Designing a minibinder against an anti-sigma factor antagonist

This site asks a binder to cover greasy and charged side chains at once. It lies on a mostly helical face of an anti-sigma factor antagonist from Syntrophales, where leucines, phenylalanines and a methionine sit close to lysine, arginine and acidic residues. The sequence used may be just one domain of the protein.

Target sequence: MKVWSKRQKDIVILAVQGRLDAATSPFFEEQVLPMIAAGDKNFLLDLANLDYISSAALRRLLFFAKQAEDRGGRVALLSVQSPILEILDMAGFTQLFAIFTDQEEAIRSF

Starting binder, 70 residues: SSRFIRRVEELLEQNIRLMEELGMSEEEIYDYFFGDDEFDEDDDEFDEDLLLIRAVVLSFRYLLERYRRQ

Structure prediction before any mutation:
């Protein structure tokens, strides 16, 4: 799993590649939690290259989203692949995250 | 509680209703939430928000298993 970050205004854009599961979530959190501690609160997760997410990783992602919202920000998702998106939509997960396919539209939503 | 936690609560209720429509009894749903995860309960017992997040993820895991293709 690989995580790359860049900033646009007050938004941290995080690109995640590979799998997000119990083995890889600690690495993701190592990248992200210091950003929250430093005051970042608006996050756009680019999931175009994410192939898999486990229930354990989903729990950690939801807690991350809660931390962002507690600070007056939020977490939005970008480019979720169709098999994963279909399952998330059926389970109502789209009620918890704004989900976009266009990065500029996502950035304007913050 | 935060707006995020309210949304989590609403989603959990929706997912429990789906589990019931798929044929689970209230007892089976209770056992599903508390029967599989022996170590996380000790860590979560003092934080209501973490317990809600855990419950919605478990309900989501159930629905994913039912949705799983082929």
């Amino acid at each position: 799993m690989k995580v790359w970050s860049k900033r646009q205004k007050d938004i941290v854009i995080l690109a995640v590649q590979g799998r997000l599961d119990a083995a890889t979530s600690p690495f993701f959190e190592e990248q992200v939690l210091p950003m929250i501690a430093a005051g970042d609160k608006n996050f756009l997760l680019d999931l175009a290259n994410l192939d898999y997410i486990s229930s354990a990783a989903l729990r950690r992602l939801l807690f991350f989203a809660k931390q962002a919202e507690d600070r007056g920000g939020r977490v939005a998702l970008l480019s979720v692949q169709s098999p994963i998106l279909e399952i998330l939509d059926m389970a109502g997960f789209t009620q918890l995250f704004a989900i976009f396919t266009d990065q500029e539209e996502a950035i304007r939503s913050f | 509680s935060s707006r995020f936690i309210r949304r989590v609560e609403e989603l959990l209720e929706q997912n429990i209703r789906l589990m019931e429509e798929l044929g689970m009894s209230e007892e089976e749903i209770y056992d599903y939430f508390f029967g599989d995860d022996e170590f996380d309960e000790d860590d979560d017992e003092f934080d209501e928000d973490l317990l809600l997040i855990r419950a919605v993820v478990l309900s989501f895991r159930y629905l994913l298993e039912r949705y799983r293709r082929q």

The binder meets the target mainly through its first and third helices. Each variant makes one or two swaps in the running best, which at first is the starting binder. All structures and outcomes here are computed, not measured, and real binding may differ.

1. Arg7→Phe and Asp44→Phe replace binder residues that form salt bridges, Arg7 from the first helix to target Glu69 and Asp44 from a loop to target Arg59. It seems from the prediction that this variant binds less strongly than the running best. The model cannot place it reliably, so its contacts are unknown. Phenylalanine cannot pair with a charge, which probably explains the loss, though either swap could be responsible.

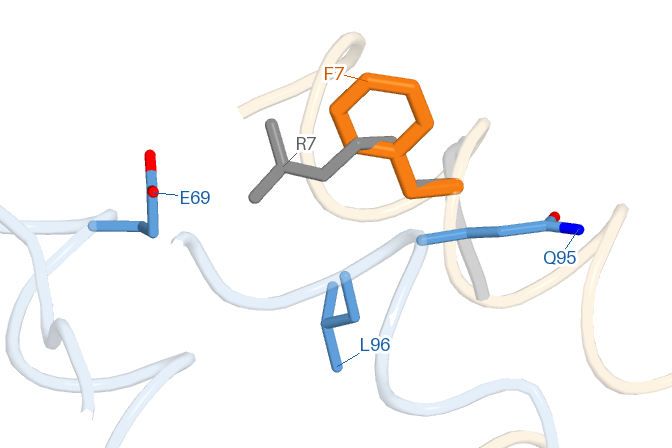
Arg7→Phe near target Glu69, Gln95 and Leu96, with the old side chain in gray, the new one in orange and target residues in blue. Dashes in these pictures mark polar contacts in a single prediction; the text follows the consensus of the predictions, so the two can differ.

2. Asp49→Gln changes a third-helix residue that rests against target Lys66 and forms a salt bridge with it. As a result, predicted affinity is lost, and no dependable binding arrangement emerges. Glutamine is polar but neutral, so this lone swap suggests that the lysine needs a negative partner.

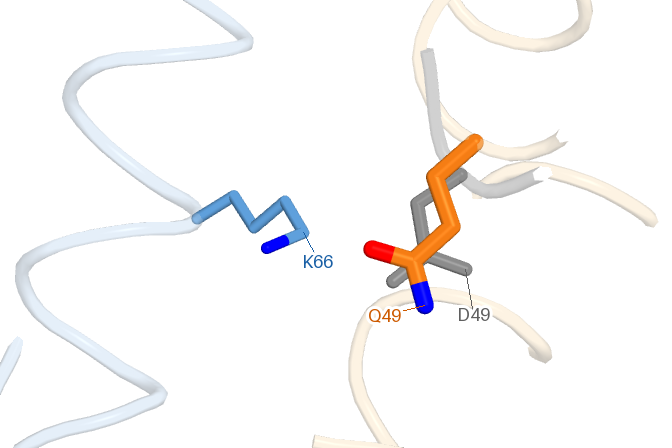
Asp49→Gln beside target Lys66.

3. Phe4→Tyr adds a hydroxyl to a first-helix ring lying against target Ala65, Lys66 and Glu69. Swapped into the running best, the change impairs modelled binding and leaves the binder's position uncertain. The ring may occupy a snug spot, with little room for a hydroxyl or no partner to replace the water it would shed.

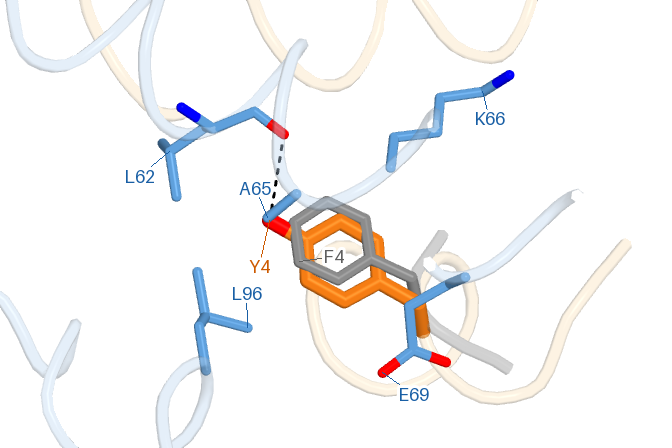
Phe4→Tyr among target Leu62, Ala65, Lys66, Glu69 and Leu96.

4. Phe4→Trp enlarges the same ring, while Leu64→Asp changes a third-helix residue touching target Ile87. The model says the pair weakens the interface, and it offers no trustworthy structure. Tryptophan may be too bulky, or aspartate may be costly beside a nonpolar isoleucine; the two effects cannot be separated.

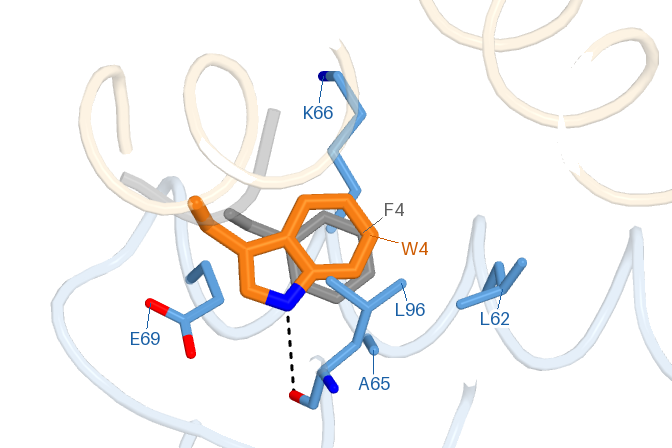
Phe4→Trp with target Leu62, Ala65, Lys66, Glu69 and Leu96.

5. Phe4→Asp comes with Ile53→Leu, at a third-helix position that contacts target Arg59, Leu62 and Lys66. If these swaps are made, the binder is expected to bind far worse. Its placement is unresolved. Trading a ring for a short acid near target Glu69 looks like the harsher change, although leucine's different branching could also spoil the fit.

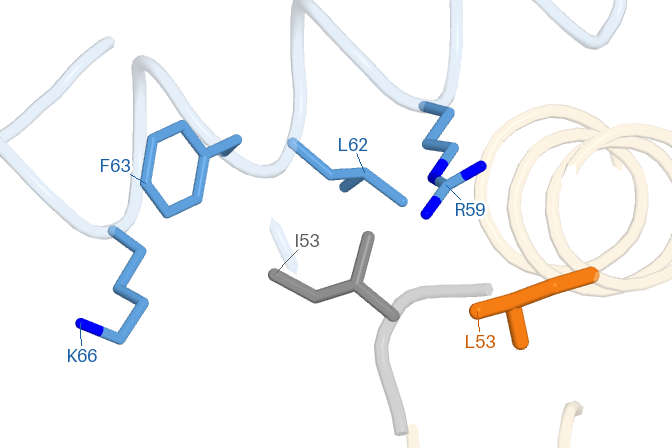
Ile53→Leu, overlaid on the earlier design's pose, with target Arg59, Leu62, Phe63 and Lys66.

6. Gln14→Glu alters a first-helix residue hydrogen-bonded to target Gln95, and Leu50→Met alters a third-helix residue resting on target Phe63. This variant seems, in the model, to bind about as strongly as the running best. Glu14 has no lasting contact, Met50 reaches target Arg59 as well as Phe63, and the backbone of binder Phe4 gains a hydrogen bond to target Glu69. The gains may offset the loss, or all may be minor. Neither swap is kept.

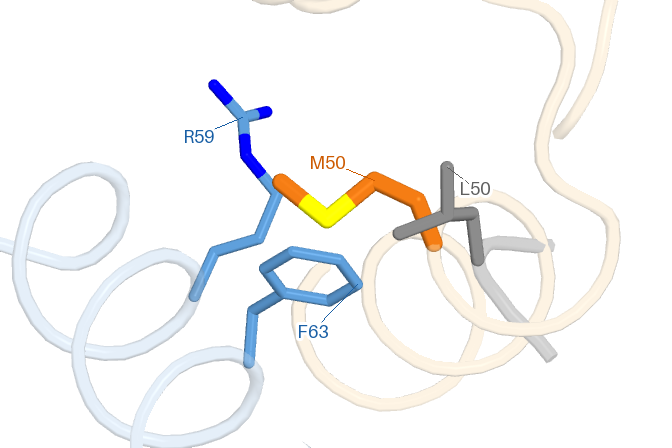
Leu50→Met beside target Arg59 and Phe63.

7. Arg3→Lys changes a binder residue that only grazes target Glu69, and Phe4→His changes the ring lying on target Ala65, Lys66 and Glu69. As a result, much of the computed affinity is lost, with no reliable structure to inspect. Lysine preserves the charge, so the smaller, more polar histidine is the likelier cause. Together with the other swaps at position 4, this suggests a need for a nonpolar ring of phenylalanine's size.

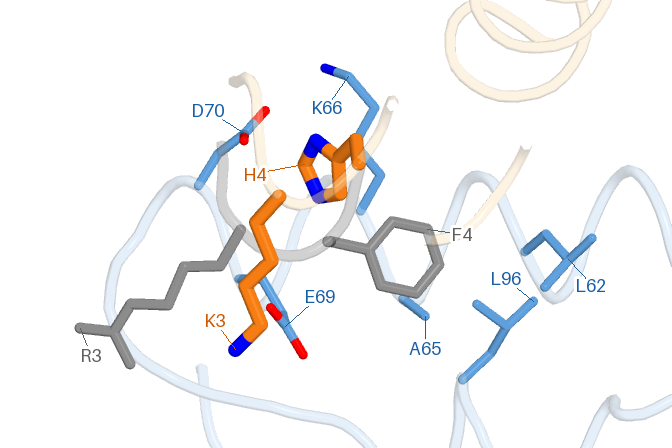
Phe4→His and Arg3→Lys, overlaid on the earlier design's pose, with target Leu62, Ala65, Lys66, Glu69, Asp70 and Leu96.

8. Arg7→Met and Asp49→Asn neutralize the binder's partners for target Glu69 and Lys66. In the running best, these changes impair predicted binding, and the model does not settle on a placement. Asparagine keeps nearly the shape of aspartate, so lost charge pairing is a plausible reason, in line with variants 1 and 2. The share due to each swap is unknown.

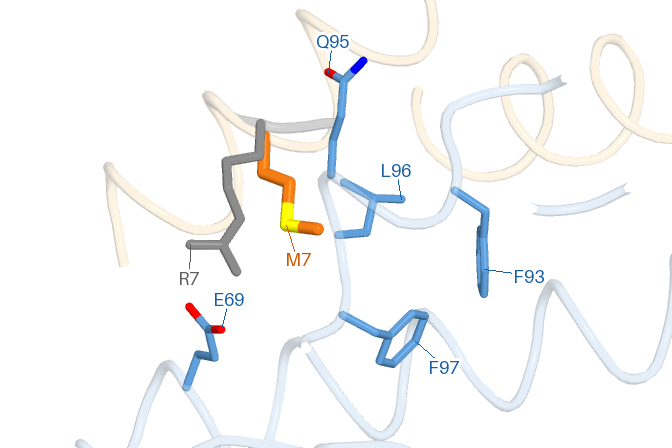
Arg7→Met, overlaid on the earlier design's pose, with target Glu69, Phe93, Gln95, Leu96 and Phe97.

9. Arg3→Glu reverses a charge at the fringe of target Glu69, and Tyr67→Leu replaces a third-helix ring resting on target Met90. The model says the interface is weakened, but cannot say with confidence how the variant sits. Repulsion between the glutamates could contribute, as could poorer coverage of the methionine.

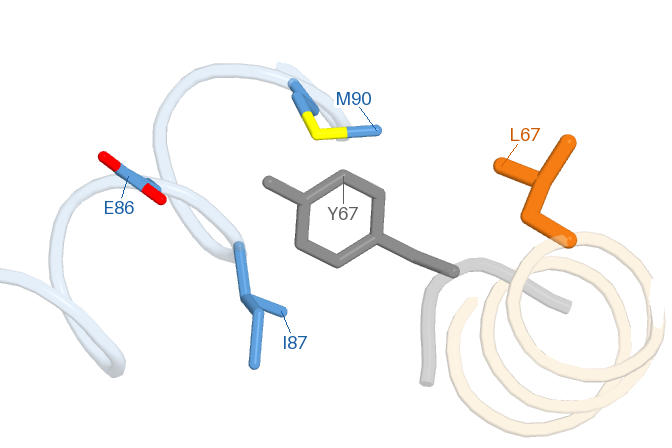
Tyr67→Leu near target Glu86, Ile87 and Met90.

10. Asp49→Glu lengthens the acid paired with target Lys66, while Arg54→Lys changes a third-helix residue close to the like charge of target Arg59. With both made, the binder is expected to bind about equally well. Glu49 keeps the salt bridge but approaches target Asp70, Lys54 only brushes Arg59, and binder Val56 gains contact with target Phe93. Given the results with the neutral amides, charge appears to matter more than length at position 49. The running best is unchanged.

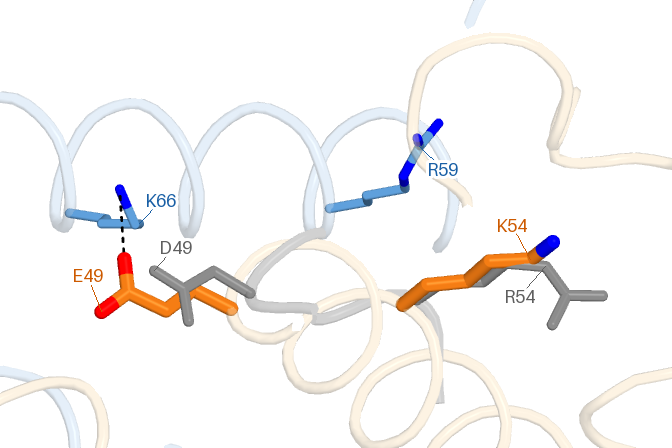
Asp49→Glu and Arg54→Lys with target Arg59 and Lys66.

11. Phe60→Thr replaces a third-helix ring nestled against target Leu58, Ile87 and Ala91. The variant seems to bind less strongly than the running best in the prediction, which yields no dependable arrangement. Small, polar threonine probably leaves this hydrophobic patch unfilled, and no second swap clouds the comparison.

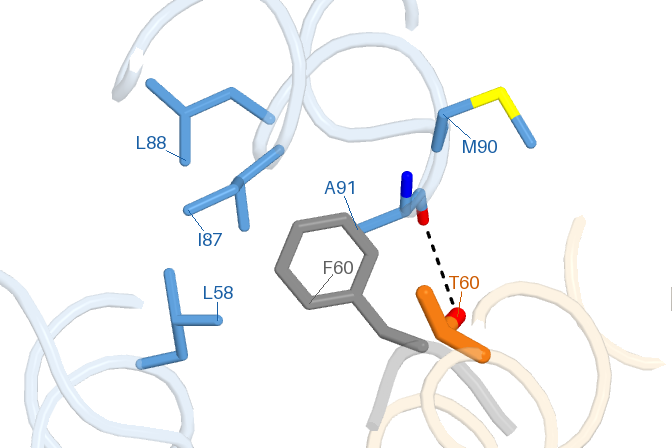
Phe60→Thr among target Leu58, Ile87, Leu88, Met90 and Ala91.

12. Glu41→Asp shortens a binder loop residue with no regular target contact, and Arg61→Glu reverses the charge of a third-helix residue touching target Ser55. As a result, predicted affinity is gained. Glu61 stays against Ser55 and now hydrogen-bonds to it, binder Phe60 picks up target Phe93, and Asp41 remains uninvolved. A carboxylate is a good acceptor for a serine hydroxyl, making Glu61 the likelier contributor, though it is not tested alone. Both swaps enter the running best.

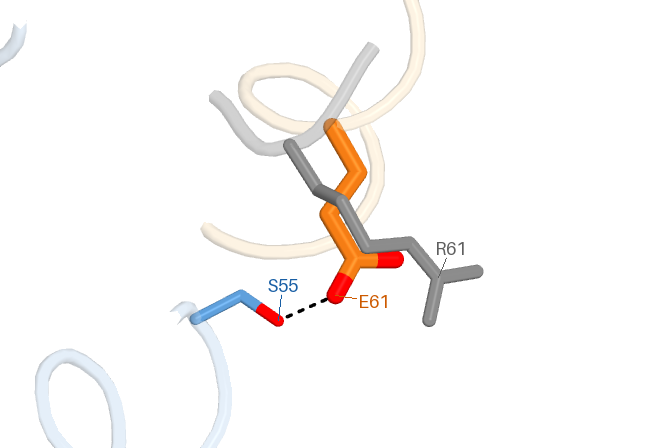
Arg61→Glu beside target Ser55.

13. Asn15→His changes a first-helix residue that scarcely reaches target Ala91. Swapped into the running best, it greatly boosts modelled binding. His15 hydrogen-bonds to the backbone of Ala91 and lies against target Phe93. In the third helix, binder Leu64 gains contact with target Met90, and binder Tyr67 forms a hydrogen bond to target Glu86. Histidine probably suits this spot because it combines a polar nitrogen with a flat face for packing. The swap is carried forward.

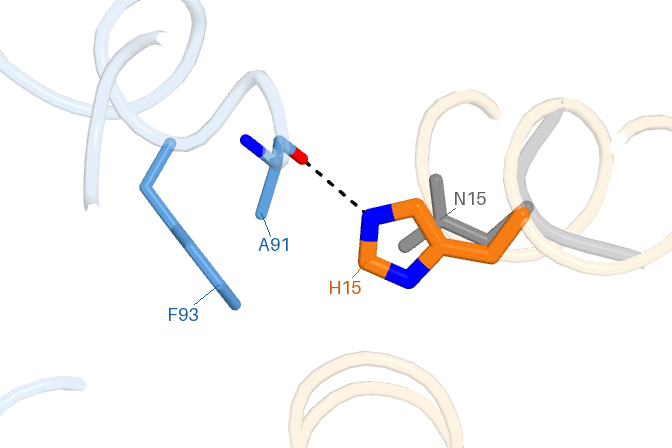
Asn15→His with target Ala91 and Phe93.

14. Val57→Thr puts a hydroxyl into a third-helix residue touching target Ser55 and Arg59, while Tyr67→Phe takes one from the ring that bonds to target Glu86 and covers Met90. The model says the pair weakens the interface. Thr57 retains only Arg59 and Phe67 only Met90, although binder Ile53 gains contact with target Lys66. The missing hydrogen bond and the reduced packing at Ser55 are both plausible causes.

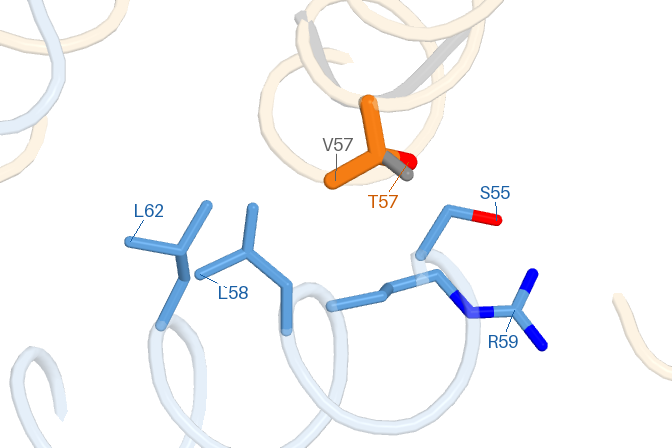
Val57→Thr near target Ser55, Leu58, Arg59 and Leu62.

15. Asp36→Asn changes a binder loop residue with no persistent target contact, and Val56→Ala trims a third-helix residue resting on target Phe93. If these are made, the binder is expected to bind worse. Asn36 stays uninvolved and Ala56 hardly reaches Phe93. Binder Arg7 gains a hydrogen bond to the backbone of target Leu96, and binder His15 now packs against target Ala91, but these apparently do not compensate. Thinner coverage of Phe93 may be the cause, though the loop swap cannot be excluded.

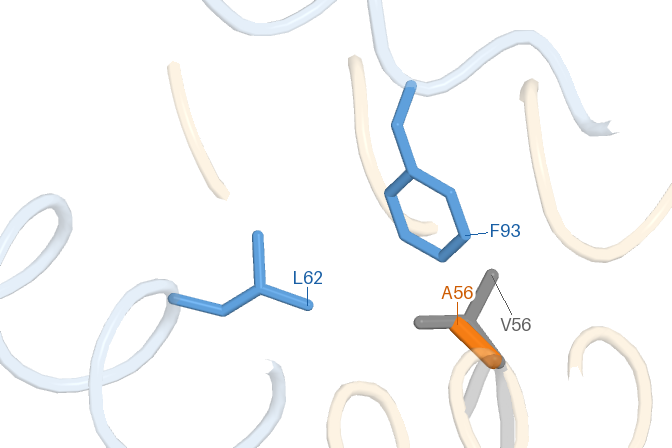
Val56→Ala near target Leu62 and Phe93.

16. His15→Gln replaces the binder ring that engages target Ala91 and Phe93, and Glu61→Arg restores the original residue in place of the hydrogen-bond partner of target Ser55. This variant seems to bind far less strongly in the model, which can no longer position it with confidence. Glutamine, like the original asparagine, lacks a ring, and arginine cannot accept a hydrogen bond as glutamate does. The result fits variants 12 and 13 without showing which loss matters more.

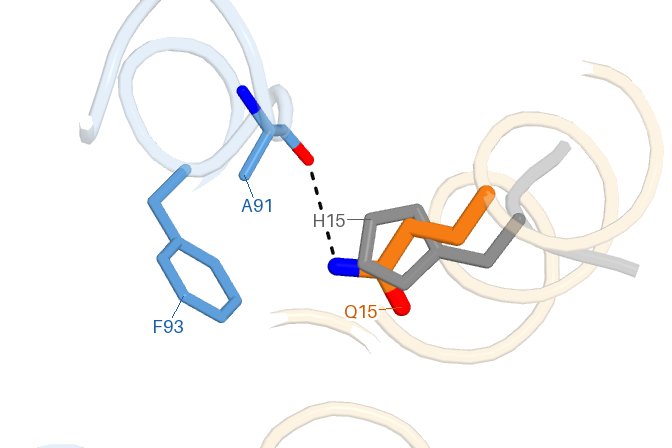
His15→Gln beside target Ala91 and Phe93.

17. Ile5→Met changes a first-helix residue against target Lys66, and Leu64→Ala shortens the side chain covering target Ile87 and Met90. As a result, predicted affinity is neither clearly gained nor lost. Met5 keeps its contact, while Ala64 only skims its neighbours. Binder Leu63 now touches target Met90 and binder Tyr67 touches target Ile87, though binder His15 loses its contact with target Phe93. Nearby side chains appear able to cover for a small residue at position 64. These swaps are not adopted.

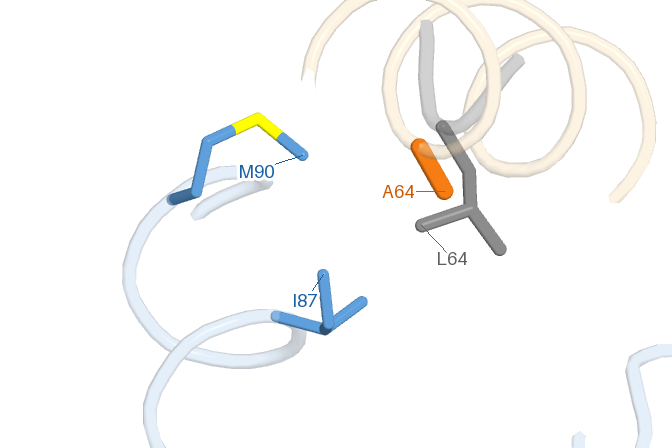
Leu64→Ala with target Ile87 and Met90.

18. Leu18→Arg in the first helix and Arg66→Ala in the third replace binder residues that make no consistent contact with the target. Swapped into the running best, they boost computed binding. Arg18 lies along target Met90 and hydrogen-bonds to its backbone, while Ala66 stays out of the interface. Arginine's length probably lets it reach a backbone carbonyl, to which leucine's side chain cannot donate a bond, though an indirect benefit from Ala66 is possible. Both swaps are kept.

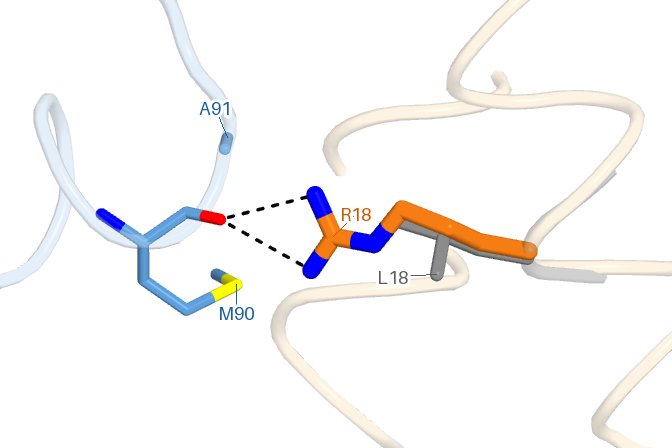
Leu18→Arg near target Met90 and Ala91.

19. Leu64→Phe enlarges the binder residue on target Ile87 and Met90, and Tyr67→Pro replaces the one that engages target Glu86 and Met90. The model says these swaps weaken the interface. Phe64 touches Met90 and target Ala91 but leaves Ile87, Pro67 has no stable contact, and binder His15 comes away from target Phe93. Proline removes the tyrosine's interactions and tends to disrupt helices, so it is a likely cause, but the bulkier Phe64 may contribute. The running best stands.

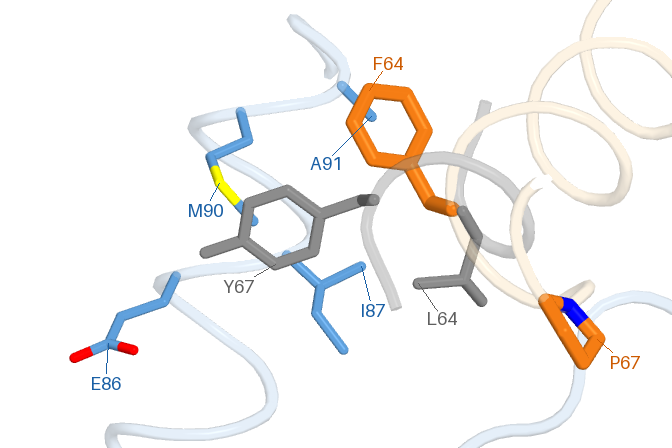
Leu64→Phe and Tyr67→Pro with target Glu86, Ile87, Met90 and Ala91.

The best design overall is variant 18, which carries Asn15→His, Leu18→Arg, Glu41→Asp, Arg61→Glu and Arg66→Ala. It is predicted to bind far better than the starting binder, and its interface is modelled with confidence.

Final binder: SSRFIRRVEELLEQHIRRMEELGMSEEEIYDYFFGDDEFDDDDDEFDEDLLLIRAVVLSFEYLLEAYRRQ

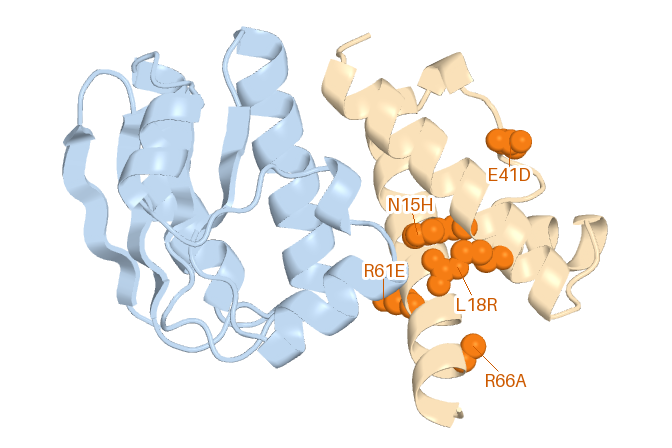
The whole final complex, with the target in pale blue, the binder in pale orange and the side chains that differ from the start as orange spheres.

The predictions favor a binder with phenylalanine at position 4, against target Leu62, Ala65, Lys66, Glu69 and Leu96, and at position 60, against the patch formed by target Leu58, Ile87, Ala91 and Phe93. Binder Val8, Leu11, Ile53 and Val57 supply further nonpolar packing. Beside these, the predictions favor an acid of either length at binder position 49 for target Lys66 and, on less direct evidence, arginine at position 7 for target Glu69.

They also favor side chains that pack and hydrogen-bond at once. The clearest case is binder His15 at the backbone of target Ala91. Binder Arg18 at the backbone of target Met90, Glu61 at target Ser55 and Tyr67 at target Glu86 follow the same pattern, though each is supported only by paired swaps. Binder positions 5, 14, 50, 54 and 64 appear more forgiving, at least in the combinations tried.

The changes to avoid, by these predictions, are adding polarity or altering ring size at binder position 4, putting a small polar residue at 60 and neutralizing 49. With less certainty, the same goes for removing the charge at 7, shrinking Val56 and replacing Tyr67.